Mutating a nanobody against a Bacillota GTP-binding protein

An isoleucine projects from a loop just past a strand of the target, a GTP-binding protein from Bacillota, and the starting nanobody gathers framework and CDR3 side chains around it. All structures and binding outcomes here are computed predictions, and none is an experimental measurement.

Target sequence: RHHHHDHGEDCTCGCHDHEHHHHHHADEVFTSWGMETIVPVTRDQLEDILKRLADTKEFGDVLRAKGMLPTENPGEWLYFDLVPQQYEIRQGRPDYTGKVCVIGASLKEEELNSLFGRG

Starting binder sequence: QVQLQESGGGLVQAGGSLRLSCAKSGRTYGTYAMGWFRQAPGKEREFVAAILYARDRTNYADSVKGRFTILRDKGMNTAYLQMNSLEPEDTAVYYCAAEARRRGGGPLTAFWGQGTQVTVSS

Folding the sequences together gives this model.
């Protein structure tokens, strides 16, 4: 009965919202995985990550992902938005910390940790 | 709770060197990376250097490559930033940061120190 109306645009507290157990019938239940990070990425690394995330089921049924990540160029961060089978990466302004949020069903936390180098 | 304390900042002439230290107090459930950011007056905070503890992989901002070196102790409690060939443009408050999980688990979270001033005079 619980409605998780995630539009993929606001994932800052997604992990926070799931401290309660949401047992459900066989219907879809969306959850979130996220991280804060200080470690930069290259555009090529991010492309590889997002292609796997968008194009495979290795990580569960991913519905949305978004984030912003530092690069080794101090004035340049990479922002991304992802839906099934497609993603965008754009350059943007520096932010406080890097953040990633993935929203989906049956998310595989250990695989997601490993995908982002924290497995 | 994770707390980070920077030390080693100060005033130095251009061309000089400083070594910053960052001590992480207490043990975390897991520490995956430590690093340094800096913020000059009127500018946004920017990445300087990081060390990812798996395989000791390092990253450096383009502006500091060849001049700065990030190091860590084996116990994952201290990171160092050796800064050589300092330039006036390196003047900033330098912040230590860590990626870690709190005791008891939970999401990977960034933790920050309070900063230490580095001033490079001409």
């Amino acid at each position: 009965r619980h409605h998780h109306h995630d539009h993929g645009e606001d994932c800052t507290c997604g992990c926070h919202d799931h401290e309660h157990h949401h047992h459900h019938h066989a219907d879809e239940v969306f959850t979130s995985w996220g991280m804060e990070t200080i470690v930069p990425v290259t555009r090529d690394q991010l492309e590889d990550i997002l292609k796997r995330l968008a194009d495979t089921k290795e990580f569960g049924d991913v519905l949305r992902a978004k984030g912003m990540l530092p690069t080794e160029n101090p004035g340049e961060w990479l922002y991304f938005d992802l839906v099934p089978q497609q993603y965008e990466i754009r350059q943007g302004r520096p932010d406080y910390t890097g953040k990633v949020c993935v929203i989906g069903a049956s998310l595989k936390e250990e695989e997601l940790n490993s995908l982002f180098g924290r497995g | 709770q994770v707390q980070l304390q920077e030390s080693g900042g100060g005033l130095v002439q251009a061309g000089g060197s400083l070594r910053l230290s960052c001590a992480k107090s207490g043990r975390t459930y897991g520490t995956y990376a430590m690093g340094w950011f800096r913020q000059a007056p009127g500018k946004e905070r920017e990445f300087v250097a990081a060390i990812l503890y798996a395989r000791d992989r390092t990253n450096y901002a383009d502006s500091v490559k060849g001049r700065f070196t990030i190091l860590r102790d084996k116990g994952m409690n201290t990171a160092y930033l050796q800064m050589n060939s300092l330039e006036p443009e390196d003047t900033a408050v330098y912040y230590c940061a860590a990626e870690a999980r709190r005791r008891g688990g939970g999401p990977l979270t960034a933790f920050w120190g309070q900063g230490t001033q580095v001033t490079v005079s001409s």

Numbering runs sequentially along each chain, without an antibody scheme. The isoleucine is target I38, contacted by binder F37, A97, E99 and W112. Each trial mutates the template, meaning the best binder so far.

Trial 1. T109S changes a CDR3 threonine that only grazes target E36. If you make this mutation, predicted binding stays put. Serine grazes the same residue, which suggests that the threonine's methyl group contributes little. The template is unchanged.

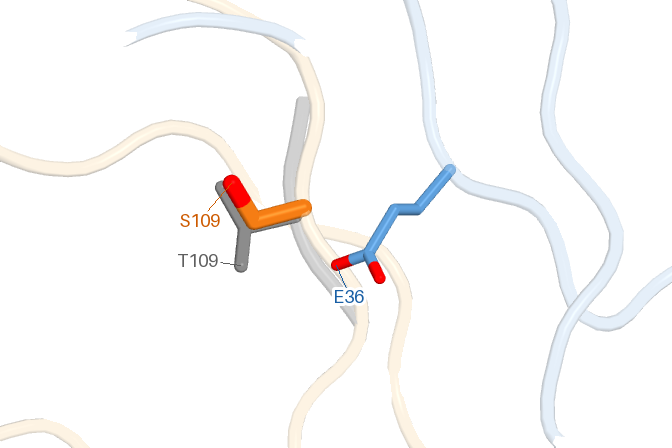
T109S beside target E36, with the old side chain gray, the new one orange and the target blue. These views use one predicted model apiece and draw its polar contacts as dashes; the text counts only contacts that most of the models share.

Trial 2. A110G removes the methyl group from a CDR3 alanine whose backbone hydrogen-bonds to target E36. Annotation for the binder: A110G is predicted to make it bind far worse. The variant has no reliably modelled position on the target. Glycine could form the same bond, so the cost may lie in a more flexible backbone or lost packing. The template keeps A110.

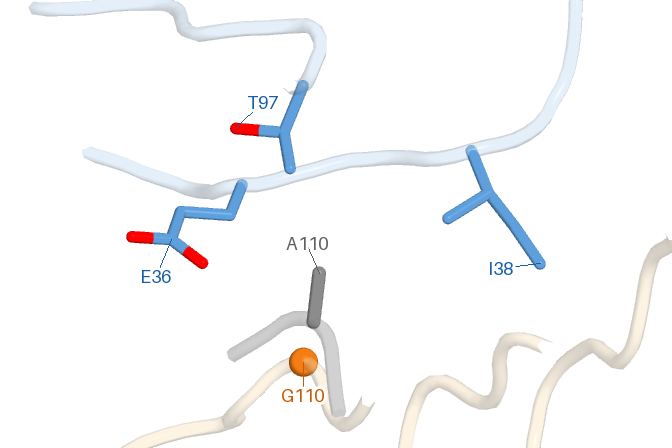
A110G overlaid on the template's pose, with target E36, I38 and T97.

Trial 3. R57F puts an aromatic ring in place of a CDR2 arginine that brushes target Q45. Predicted binding by the variant trails that of the template. Phenylalanine finds no lasting contact with the target. A flexible, polar side chain may suit this edge better, though so faint a contact explains little. R57 stays.

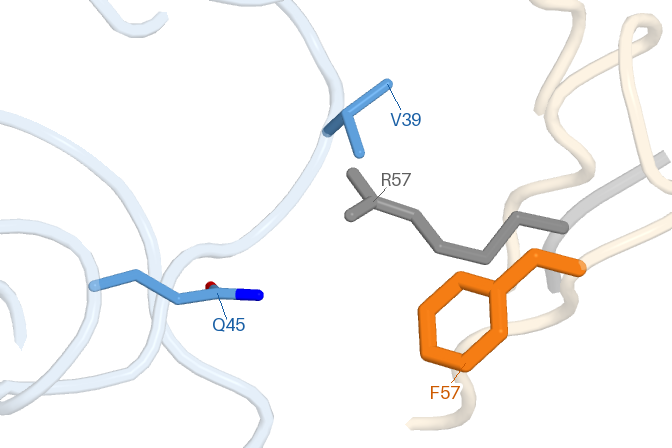
R57F with target V39 and Q45.

Trial 4. P107Y replaces a CDR3 proline in marginal contact with target G34. In terms of modelled binding, it leaves the binder on par with the template. Tyrosine now rests against G34, while binder E99 loses its hydrogen bond to the backbone of target V39. Gain and loss may cancel, and the mutation is not carried forward.

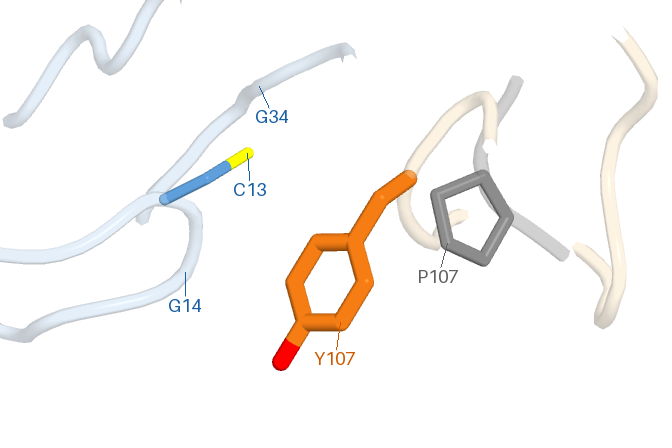
P107Y with target C13, G14 and G34.

Trial 5. E99H and L108I both alter CDR3. Binder E99 hydrogen-bonds to target T37 and the backbone of I38 and V39, and forms a salt bridge with target R118. Binder L108 lies against target M35 and R118 and pairs backbone to backbone with E36. The mutations are evaluated together, and the computed call is strongly unfavorable. No dependable binding geometry emerges. A histidine ring may fit the polar contacts poorly, or isoleucine's branch near the backbone may disturb the pairing, but the effects cannot be separated. Neither is kept.

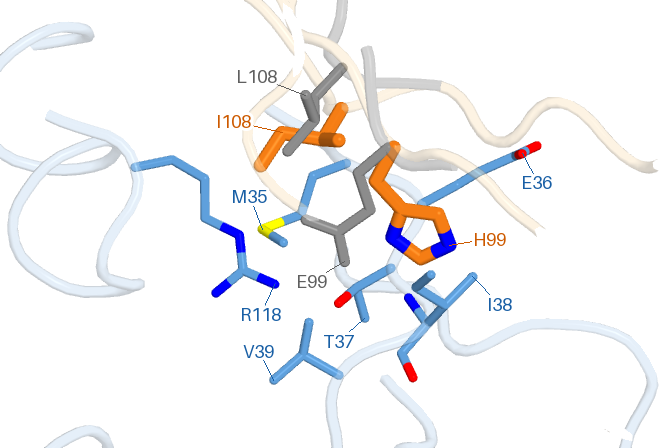
E99H and L108I overlaid on the template's pose, with target M35 through V39 and R118.

Trial 6. Y32F removes the hydroxyl from a CDR1 tyrosine lying against target R118, and A97Y enlarges a CDR3 alanine lying against target I38. I'd call the pair a heavy loser for predicted binding. The variant cannot be placed on the target with confidence. Crowding around I38 is a plausible cause, although the missing hydroxyl could also matter. The template stands.

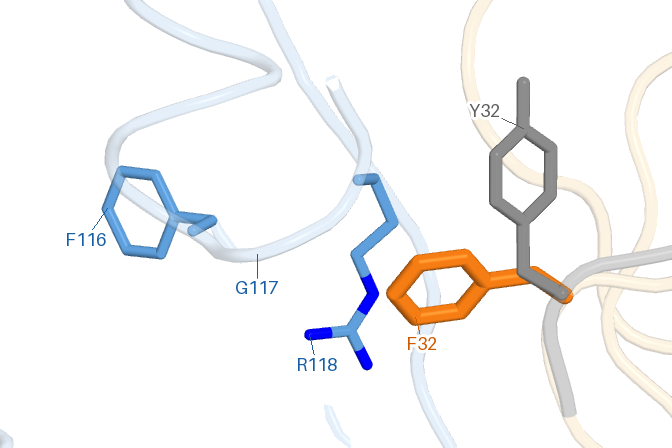
Y32F overlaid on the template's pose, with target F116, G117 and R118.

Trial 7. E99D shortens the glutamate that reaches target T37, I38, V39 and R118, while R101K replaces a CDR3 arginine that skims target N113. If you make both mutations, predicted binding goes down sharply. The modelled complex is too uncertain to read contacts from. Aspartate keeps the charge but may fall short of the hydrogen-bond partners, and the lysine's share is unknown. Both are dropped.

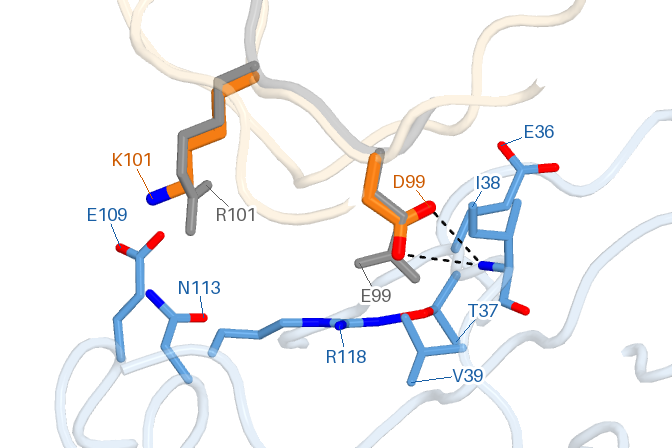
E99D and R101K with target residues including T37, I38, V39, N113 and R118.

Trial 8. G35V in CDR1 and A98Y in CDR3 enlarge residues that each lightly touch target I38. Annotation for the binder: together they are expected to make it bind worse. Valine now packs against I38, while tyrosine still hardly reaches it. Elsewhere, binder N59 loses its contact with target P40 and its hydrogen bond to E72, and binder K65 loses its salt bridge to that same glutamate. The added bulk may shift the binder away from target E72. Neither mutation is kept.

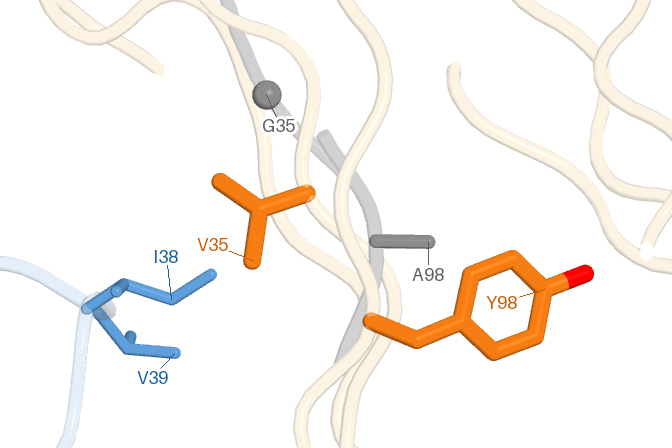
G35V and A98Y with target I38 and V39.

Trial 9. N59R replaces a CDR2 asparagine that sits against target P40 and E72 and hydrogen-bonds to the latter. Computed binding by the variant resembles that of the template. Arginine hydrogen-bonds to the P40 backbone and forms a salt bridge with E72, but binder K65 loses its own bridge there. One cation seems simply to take over from another. N59 stays.

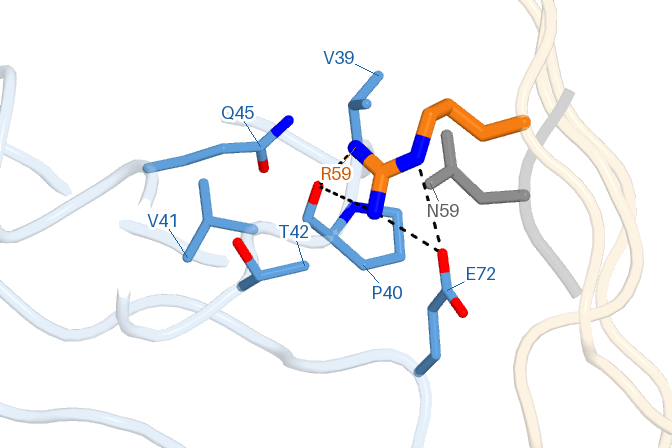
N59R with target V39 through T42, Q45 and E72.

Trial 10. E99Q swaps acid for amide in the CDR3 residue that contacts target T37, I38, V39 and R118. In terms of predicted binding, it makes the binder superior to the template. Glutamine keeps the hydrogen bond and packing with target T37 and bonds to the backbone of E36, giving up the I38 and V39 bonds and the R118 salt bridge. Binder W112 gains a hydrogen bond to target T97, and binder L108 comes off target R118. The site probably prefers a neutral hydrogen-bond donor of glutamate's length beside the acidic E36. This variant becomes the template.

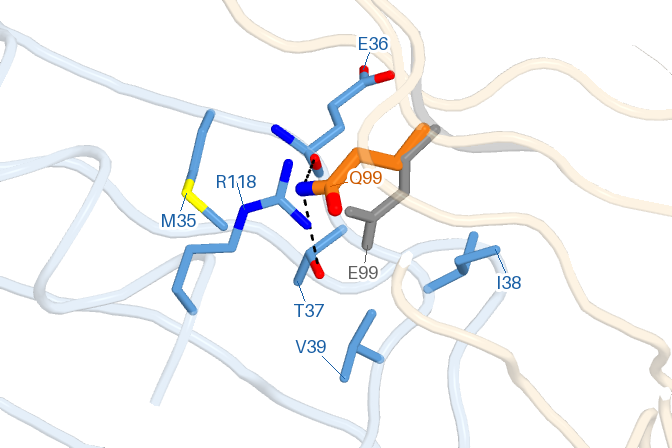
E99Q with target M35 through V39 and R118.

Trial 11. G35Y adds a ring at the CDR1 glycine near target I38. L108T shortens the leucine that now lies against target M35 and N113 and still pairs with the E36 backbone. The two are evaluated for binding, and the predicted call is strongly unfavorable. No trustworthy arrangement of the complex results. Tyrosine may crowd I38, and threonine, branched near the backbone like isoleucine, may fit poorly along the target strand. Neither effect is isolated, and the template is unchanged.

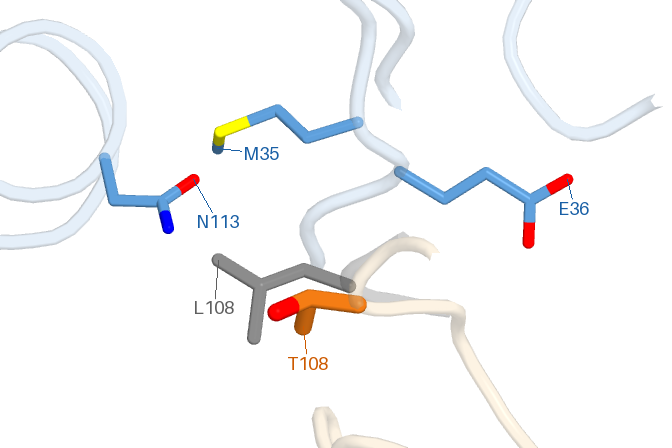
L108T overlaid on the template's pose, with target M35, E36 and N113.

Trial 12. G30R changes a CDR1 glycine with no consistent target contact, and A54S changes a CDR2 alanine that grazes target R118. I'd call the pair a winner for predicted binding. Neither new residue holds a contact with the target, although the backbone of binder Y60 picks up a hydrogen bond to target E72. The local contacts do not explain the gain, which might come from loop shape or overall charge. Both mutations enter the template.

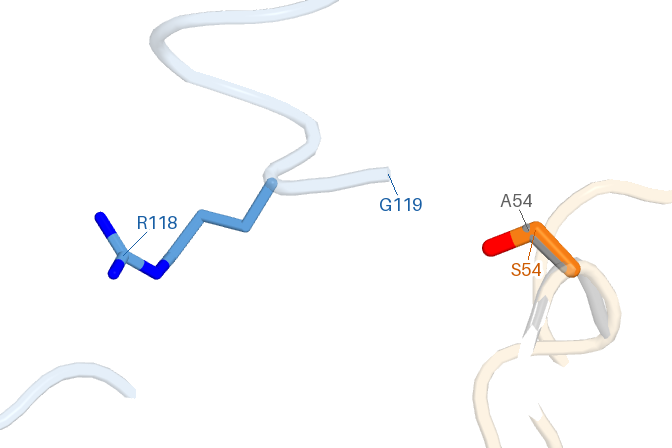
A54S with target R118 and G119.

Trial 13. S54A reverts the serine, which has no stable target partner, and R101L replaces an arginine that now forms a salt bridge with target E110. If you make these mutations, predicted binding goes down. Alanine only brushes target G119, and leucine only brushes target N113. Binder Y32 gains packing on target N113 and G117, binder Q99 moves its hydrogen bond from the backbone of target E36 to that of I38, and binder L108 leaves N113. The lost salt bridge and rearranged CDR3 contacts are likely causes, but the reversion may contribute. The template keeps S54 and R101.

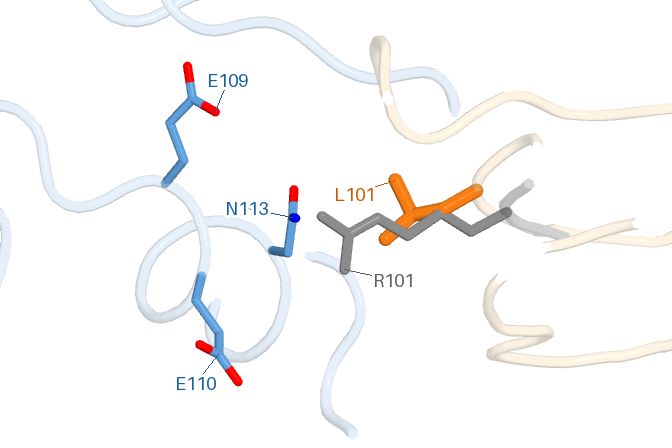
R101L with target E109, E110 and N113.

Trial 14. A110Y puts a large ring on the CDR3 residue whose backbone bonds to target E36. Annotation for the binder: A110Y is predicted to make it bind far worse. The variant settles into no convincing position, probably because there is no room for the ring. Taken with A110G, this suggests that the position needs a side chain, but a small one. A110 stays.

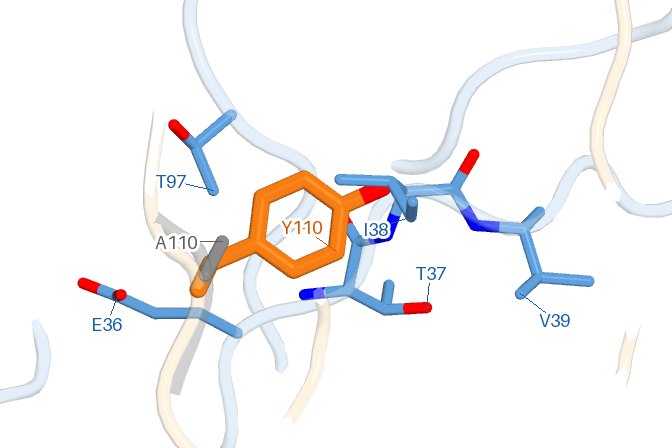
A110Y overlaid on the template's pose, with target E36 through V39 and T97.

Trial 15. L108R replaces the leucine that rests on target M35 and N113 and pairs with the E36 backbone. Predicted binding by the variant surpasses that of the template. Arginine preserves all of these contacts, and binder A33 gains packing against target I38. Unlike isoleucine and threonine, arginine is unbranched near the backbone, so its stem can plausibly stand in for leucine. Its charge may also suit the nearby acidic residues, though no new salt bridge appears. The mutation is kept.

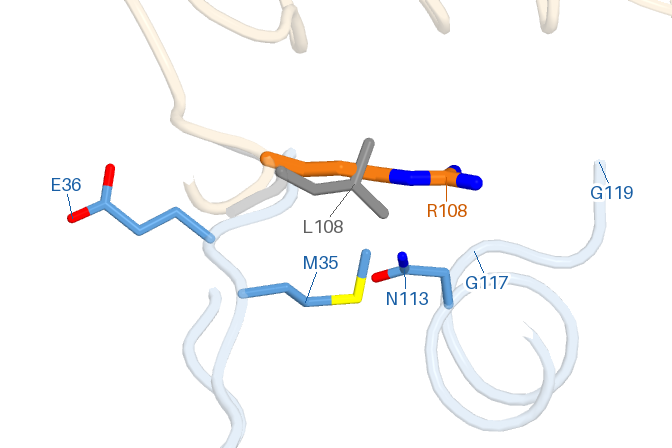
L108R with target M35, E36, N113, G117 and G119.

The best design carries G30R, A54S, E99Q and L108R. It is predicted to bind far better than the starting nanobody, and its interface is modelled with confidence.

Final binder sequence: QVQLQESGGGLVQAGGSLRLSCAKSGRTYRTYAMGWFRQAPGKEREFVAAILYSRDRTNYADSVKGRFTILRDKGMNTAYLQMNSLEPEDTAVYYCAAQARRRGGGPRTAFWGQGTQVTVSS

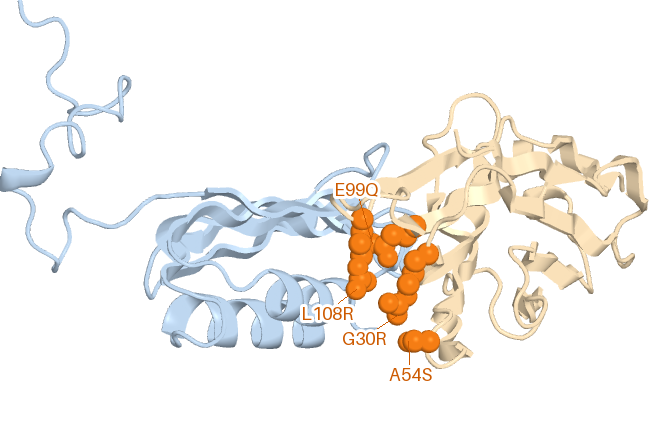
The whole final complex, with the target pale blue, the binder pale orange and the side chains that differ from the start as orange spheres.

The predictions favor a binder whose CDR3 lies along the target strand from M35 to T37, with the backbones of binder positions 108 and 110 hydrogen-bonded to target E36. Of the residues tried, they prefer neutral glutamine at 99, long-stemmed arginine at 108 and small alanine at 110. Target I38 takes a nonpolar cover from binder A33, F37 and A97.

The framework and CDR2 carry much of the rest. Binder F47 and N59 lie against target P40 and E72, with binder K65 supplying the countercharge. Binder E44 pairs with target R93, and binder R45 and W112 rest on target Y96, the tryptophan also bonding to T97. Polar side chains appear to suit the rim, where binder S54 ends up against target G119 and binder R57 bonds to the backbone of target R118.

The predictions disfavor glycine or tyrosine at binder position 110 and phenylalanine at 57. With less certainty, because these were tried only in pairs, they also argue against histidine or aspartate at 99, leucine at 101, early branching at 108, and added bulk at binder positions 35, 97 and 98 around the target's isoleucine.